User: The target is a globin domain-containing protein from Sphingomonadaceae: MTPHQINLVKTTFVYALPISDAVAADFYDRLFAACPHLRKLFAMDMTAQRQKLMMTLTAIVADLDNLDQLVPMVAELARRHVGYGARDEHYAPVGAALVETLRNALGPRFTSDVEAAWGAAYGLLSSAMIQATRKAA

The starting antibody Fv is: VH: EVQLVESGGGLVQPGGSLRLSCAASGFTISSHWIHWVRQAPGKGLEWVASIDAKYGRTYYADSVKGRFTISADTSKNTAYLQMNSLRAEDTAVYYCARLGPDLYFAYWGQGTLVTVSS VL: DIQMTQSPSSLSASVGDRVTITCRASQSIKIALAWYQQKPGKAPKLLIYSATNLQSGVPSRFSGSRSGTDFTLTISSLQPEDFATYYCQQIYSIVFTFGQGTKVEIK

Folding the sequences together gives this model.
Amino acid sequence: MTPHQINLVKTTFVYALPISDAVAADFYDRLFAACPHLRKLFAMDMTAQRQKLMMTLTAIVADLDNLDQLVPMVAELARRHVGYGARDEHYAPVGAALVETLRNALGPRFTSDVEAAWGAAYGLLSSAMIQATRKAA
Amino acid sequence: EVQLVESGGGLVQPGGSLRLSCAASGFTISSHWIHWVRQAPGKGLEWVASIDAKYGRTYYADSVKGRFTISADTSKNTAYLQMNSLRAEDTAVYYCARLGPDLYFAYWGQGTLVTVSS
Amino acid sequence: DIQMTQSPSSLSASVGDRVTITCRASQSIKIALAWYQQKPGKAPKLLIYSATNLQSGVPSRFSGSRSGTDFTLTISSLQPEDFATYYCQQIYSIVFTFGQGTKVEIK
Repeated sequence: MTPHQINLVKTTFVYALPISDAVAADFYDRLFAACPHLRKLFAMDMTAQRQKLMMTLTAIVADLDNLDQLVPMVAELARRHVGYGARDEHYAPVGAALVETLRNALGPRFTSDVEAAWGAAYGLLSSAMIQATRKAA
Repeated sequence: EVQLVESGGGLVQPGGSLRLSCAASGFTISSHWIHWVRQAPGKGLEWVASIDAKYGRTYYADSVKGRFTISADTSKNTAYLQMNSLRAEDTAVYYCARLGPDLYFAYWGQGTLVTVSS
Repeated sequence: DIQMTQSPSSLSASVGDRVTITCRASQSIKIALAWYQQKPGKAPKLLIYSATNLQSGVPSRFSGSRSGTDFTLTISSLQPEDFATYYCQQIYSIVFTFGQGTKVEIK
């Protein structure tokens, strides 16, 4: 990721924070539409899960320019998701749901440069999570 | 060089209709949001509408919702503002604009005047 | 909607004067603020983005600053070409809003 891309991700994430619960709700709606079988892995009350999602995204975004902090956090996230039943093929639908959620939440602020920056951030995250799960095997 | 050129302004009676065009060059409108911002004579700037031509998403200011329709023709690299049920308060210079790489309006057209008068 | 309140609505100053224009947001917008210059008969021109960053090609006598929800555009030494109206604008919310404008007249 370039420094400009890191800045775009950090800046636009701040724009999503005032509506963070709605952002998280939209994300899970899109994820479960794409992957209905994943719904069974989650509680009926999604309030805590939406909060956990936004806290996790906040931590990841804060450390995008700090790999020493980011890599251990991502590895722990990856281990927890395997325990919940997440598989490698789920990272593409998750990425698509995230991008579409941010497109909806950010509106005109979700430019092609912003989309590319979030795509790069998610590519970094998903690659690191996949590698962490393969090493654990 | 990024350029935006508005056209289609003119005199129209209240309740009438008018369609504005924003011809883009130096970039493709399928890759960027296009915005309309208006300015009544002697007054400030007001955002009116935005379109993402690639995904067909539109946003409108409350003052124009239901009366104005923003659209795009990617084959002509042109955005449009269809203005219906025009009122005297719609009298303004209408600019089309695009965000720059740092997310603020770096690119503007020169504007087209719409006068709504009986 | 986020209201942007500019002050003053107009001012007169001499060439060489330091000019300060203020914009206050009705809520926190972090640094999501721009300043535009508009000369009569022309489109607005971006001067400052993200509250403090000078747009390319803009003279260094222009500067922006922030204190909470109060934002300031400063012209350190007013020049004849700075006769214009200045607008602040927030991009923090999906509904973009501008200040009412400040007209700067050269004495």

How does it sit?

Advisor: The heavy chain (HC) and light chain (LC), each numbered sequentially, surround the target's G107 to T111 loop. HC W33, HC Y59 and LC F96 gather around target P108, while the backbones of LC I91 and Y92 hydrogen-bond to target R109. To one side, the LC covers target V14, Y15 and P18; elsewhere, the HC reaches target H4, R103 and S112. All structures and outcomes here are computer predictions, not measurements.

User: What happens with LC K30→V, A32→W and Y92→W together?

Advisor: Computed binding goes down sharply against the incumbent, the best design so far, which here is the start. The original residues lie against target V14, Y15 and P18, and the mutant has no reliable pose. Two tryptophans may crowd this patch, but no mutation can be blamed individually.

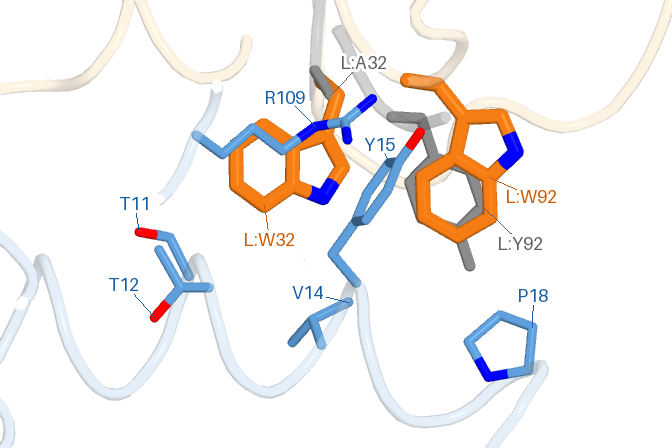
LC Y92→W and A32→W near target V14, Y15, P18 and R109, with old side chains gray, new ones orange and target residues blue. Here and below, any dashes link polar atoms that lie close in one sampled model; the discussion ignores those that don't recur across predictions.

User: And LC F96→L?

Advisor: It ranks worse than the incumbent. LC F96 rests against target P108 and R109, and with leucine the placement becomes uncertain. A flat aromatic ring probably suits proline and arginine better than a smaller, branched side chain.

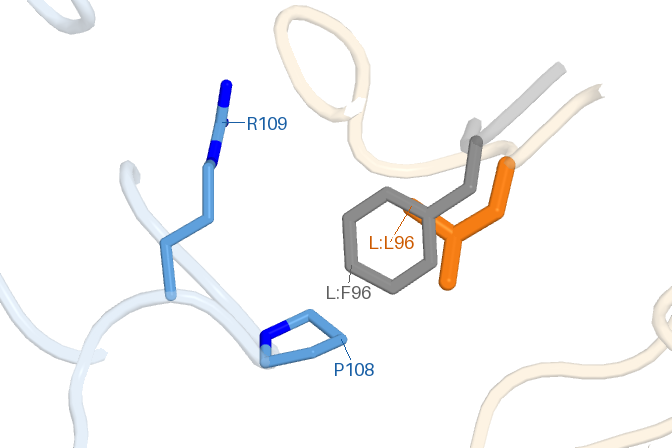
LC F96→L beside target P108 and R109.

User: What about HC L99→K?

Advisor: This is predicted to be very damaging. HC L99 only grazes target P108 and T111, yet lysine leaves no dependable pose. It may be burying a charge that has no partner.

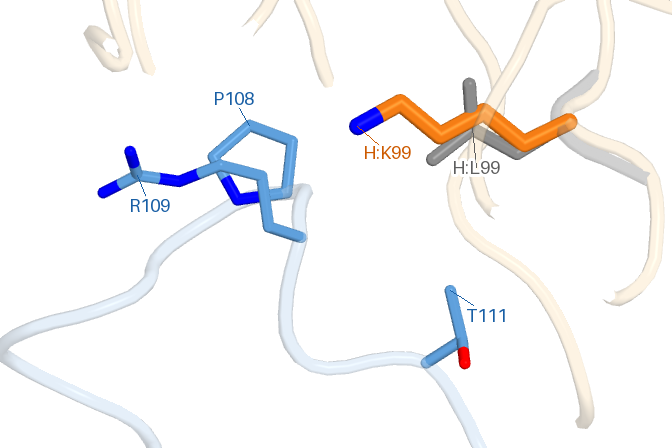
HC L99→K, overlaid on the earlier pose, near target P108, R109 and T111.

User: How does LC S93→T do?

Advisor: It scores above the incumbent and replaces it. Serine and threonine both just brush target R109, so the contacts don't explain the gain.

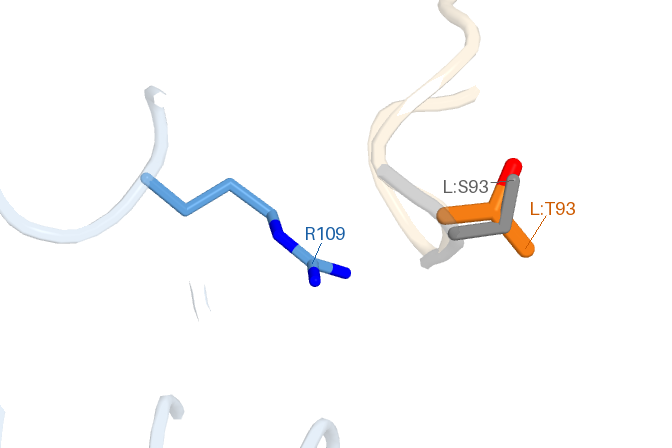
LC S93→T near target R109.

User: What does HC Y59→K do?

Advisor: Computed binding drops steeply. HC Y59 lies over target G107 and P108, and the lysine mutant cannot be placed with confidence. Glycine leaves the backbone exposed, which likely favors a broad ring over a flexible, charged chain.

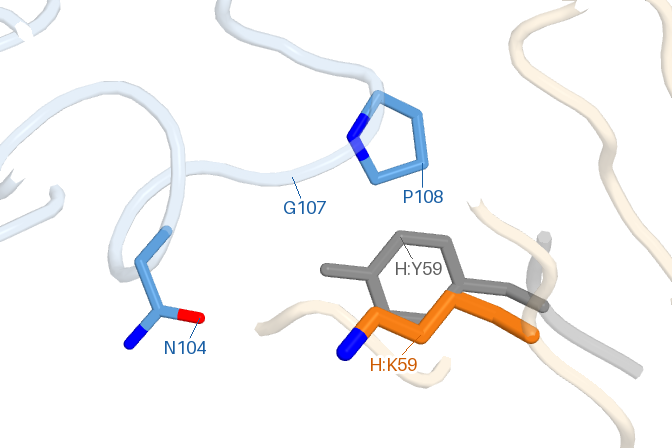
HC Y59→K near target N104, G107 and P108.

User: And HC L99→F with LC K30→R and I31→T?

Advisor: The mutant ranks far better and becomes the incumbent, keeping LC T93. HC F99 now sits against target T111, which leucine only skimmed. LC R30 meets target V14 as lysine did, and LC 31 has no consistent contact either way. Meanwhile HC L103 loses target L8 and V114. Fuller packing by phenylalanine is a plausible cause, but the three mutations share the credit.

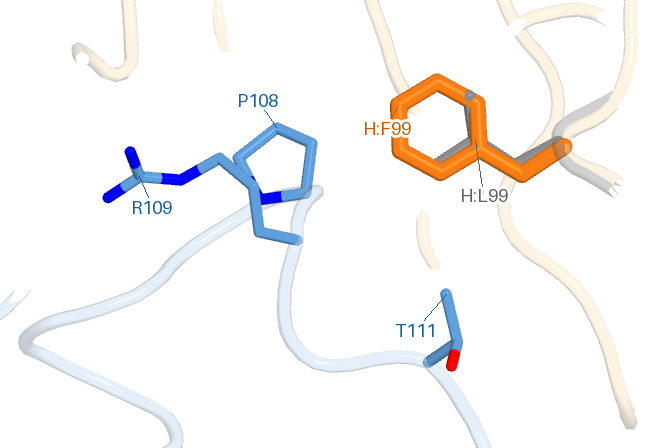
HC L99→F near target P108, R109 and T111.

User: What comes of LC Y92→D?

Advisor: It scores far below the incumbent. The backbone hydrogen bond to target R109 survives, but the ring's contacts with target Y15 and P18 vanish. HC W33 gains a hydrogen bond to the target G107 backbone and HC H35 meets target P108, without making up the difference. Aspartate seems too short and polar for the Y15 patch.

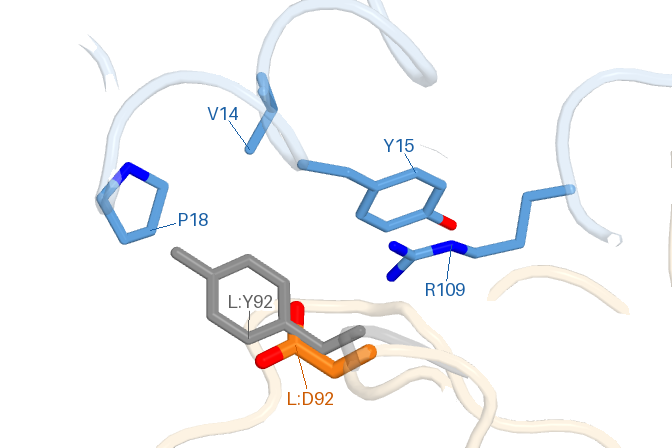
LC Y92→D near target V14, Y15, P18 and R109.

User: How about HC F99→Q?

Advisor: Computed binding goes down a long way. Glutamine makes no lasting target contact where phenylalanine met T111. The pose shifts, and the HC P101 backbone loses its hydrogen bond to target H4. Together with the lysine result, this suggests that HC 99 needs a hydrophobic side chain.

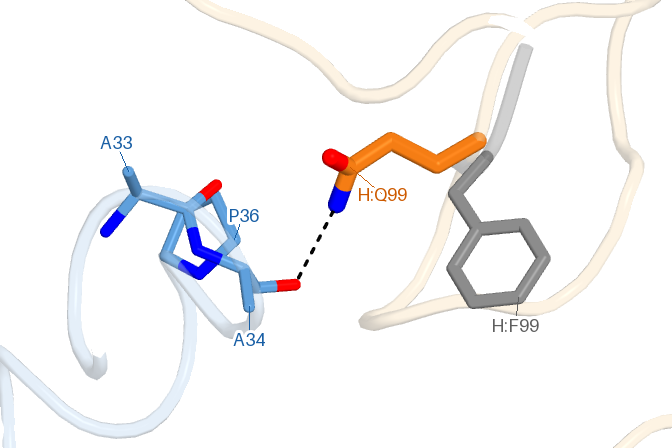
HC F99→Q, with the old binder overlaid on the new pose, and target A33, A34 and P36 drawn.

User: And HC Y59→R with LC Y92→W and F96→R?

Advisor: The combination is predicted to be severely damaging. No trustworthy pose remains once the rings facing target G107, P108, R109, Y15 and P18 are all replaced. Arginine at LC 96 might also repel target R109, though the individual effects can't be separated.

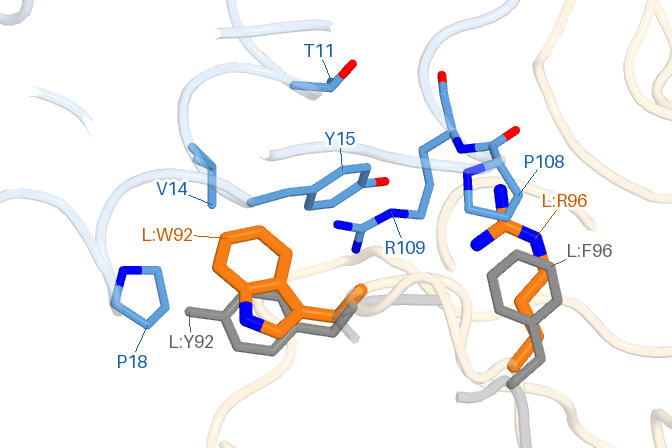
LC Y92→W and F96→R, overlaid on the earlier pose, near target Y15, P18, P108 and R109.

User: What about HC W33→Y?

Advisor: This mutant ranks worse. Tyrosine still covers target G107 and P108, but its hydrogen bond goes to the backbone of G107 instead of F110. HC R57 also gains one to target N104. Tryptophan's larger ring and the position of its NH probably fit this loop better.

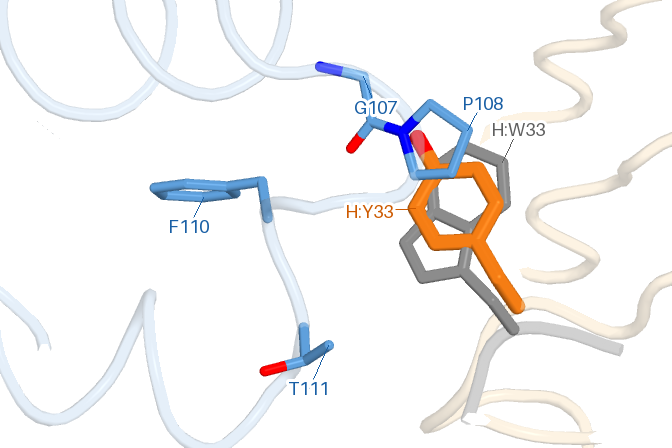
HC W33→Y near target G107, P108, F110 and T111.

User: How do LC R30→Q, I91→V and Y92→I fare?

Advisor: Together they score well below the incumbent, by a wide margin. The mutated positions keep their contacts with target V14, Y15, P18 and R109, and LC I92 even adds V14. HC L103 regains target L8 and V114, and HC R57 no longer sits close to the like-charged target R103. However, HC F99 leaves target T111 and HC D102 loses its hydrogen bond to target H4. Those HC losses may matter, but which mutation causes them is unclear.

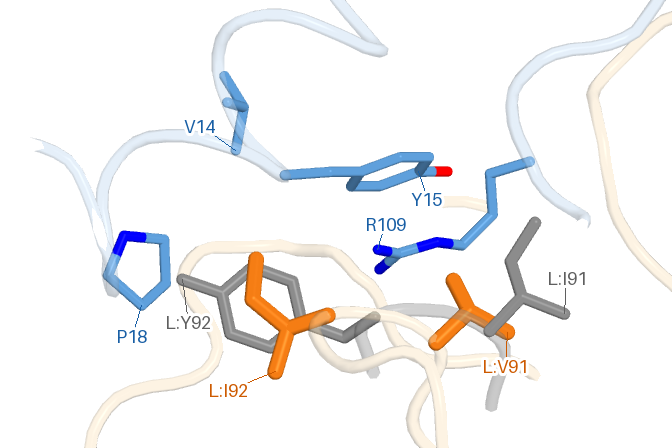
LC Y92→I and I91→V near target V14, Y15, P18 and R109.

User: And HC W33→M?

Advisor: Computed binding falls heavily, and the pose is no longer well defined. Methionine has neither the ring that covers target G107 and P108 nor the donor for the F110 backbone. Tyrosine, which offers both a ring and a donor, costs less, so hydrophobicity alone seems insufficient.

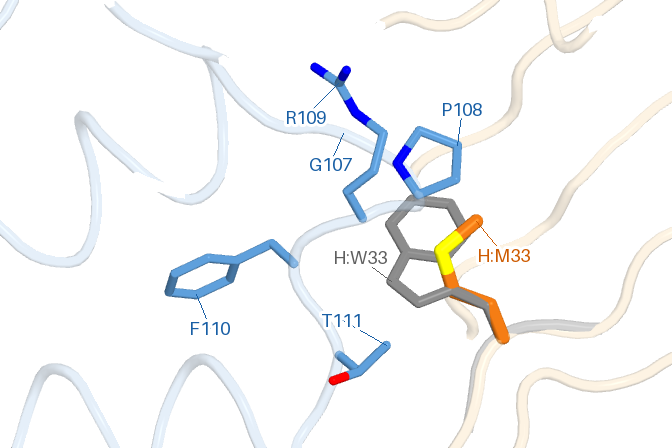
HC W33→M, overlaid on the earlier pose, along target G107 to T111.

User: What happens with HC S31→A plus LC A32→S and I91→F?

Advisor: The mutant ranks far worse. HC A31 keeps the backbone hydrogen bond to target S112, but LC S32 only skims target Y15, which alanine rested against. LC F91 touches target Y15 and R109 yet loses the backbone hydrogen bond to R109, while HC F99 gains target P108. That lost bond or the looser fit at Y15 could be responsible.

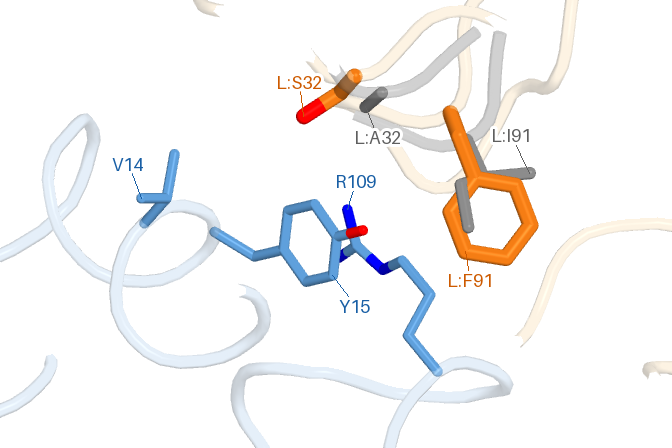
LC I91→F and A32→S near target V14, Y15 and R109.

User: And HC S31→I and R57→I with LC Y92→N?

Advisor: These are predicted to be highly damaging as a set. HC I31 keeps the backbone bond to target S112. HC I57 still touches target R103 and removes the like-charge pairing there, but gives up the salt bridge to target E100. LC N92, like aspartate, keeps the R109 bond and loses target Y15 and P18. New contacts from HC H35 to target P108 and LC I94 to target R109 don't compensate. Losing the tyrosine probably contributes, while the salt bridge's share is unknown.

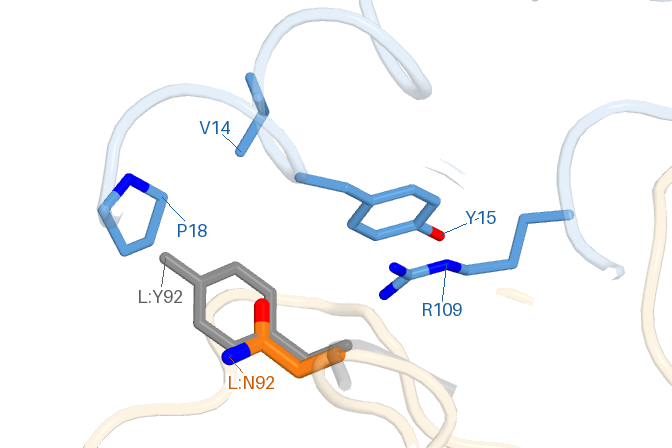
LC Y92→N near target V14, Y15, P18 and R109.

User: Which design is best overall?

Advisor: The one carrying HC L99→F and LC K30→R, I31→T and S93→T. It has a confidently predicted interface and ranks far better than the start: VH: EVQLVESGGGLVQPGGSLRLSCAASGFTISSHWIHWVRQAPGKGLEWVASIDAKYGRTYYADSVKGRFTISADTSKNTAYLQMNSLRAEDTAVYYCARFGPDLYFAYWGQGTLVTVSS VL: DIQMTQSPSSLSASVGDRVTITCRASQSIRTALAWYQQKPGKAPKLLIYSATNLQSGVPSRFSGSRSGTDFTLTISSLQPEDFATYYCQQIYTIVFTFGQGTKVEIK

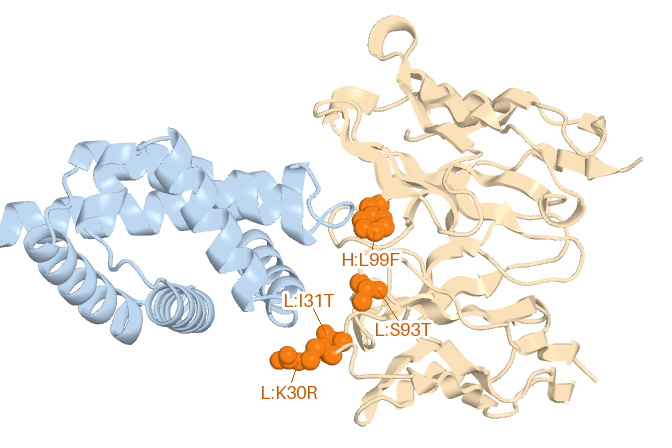
The final complex, with the target pale blue, the binder pale orange and side chains that differ from the start as orange spheres.

User: So what does this target want from a binder?

Advisor: The predictions favor aromatic rings around the target's G107 to T111 loop: tryptophan at HC 33, tyrosine at HC 59 and phenylalanine at LC 96. They favor a hydrophobic residue at HC 99, with phenylalanine against target T111 in the best design, and tyrosine at LC 92 over target Y15 and P18. Threonine is preferred to serine at LC 93, for no evident reason.

On less direct evidence, they support keeping the LC 91 and 92 backbone bonds to target R109, LC A32 against Y15, LC R30 against V14, the HC bonds to H4 and the HC R57 salt bridge to E100. They argue against shrinking the aromatic side chains, putting lysine or glutamine at HC 99, or replacing the rings at HC 59 and LC 92 with charged residues. Extra contacts elsewhere do not rescue computed binding in mutants that lose these central ones.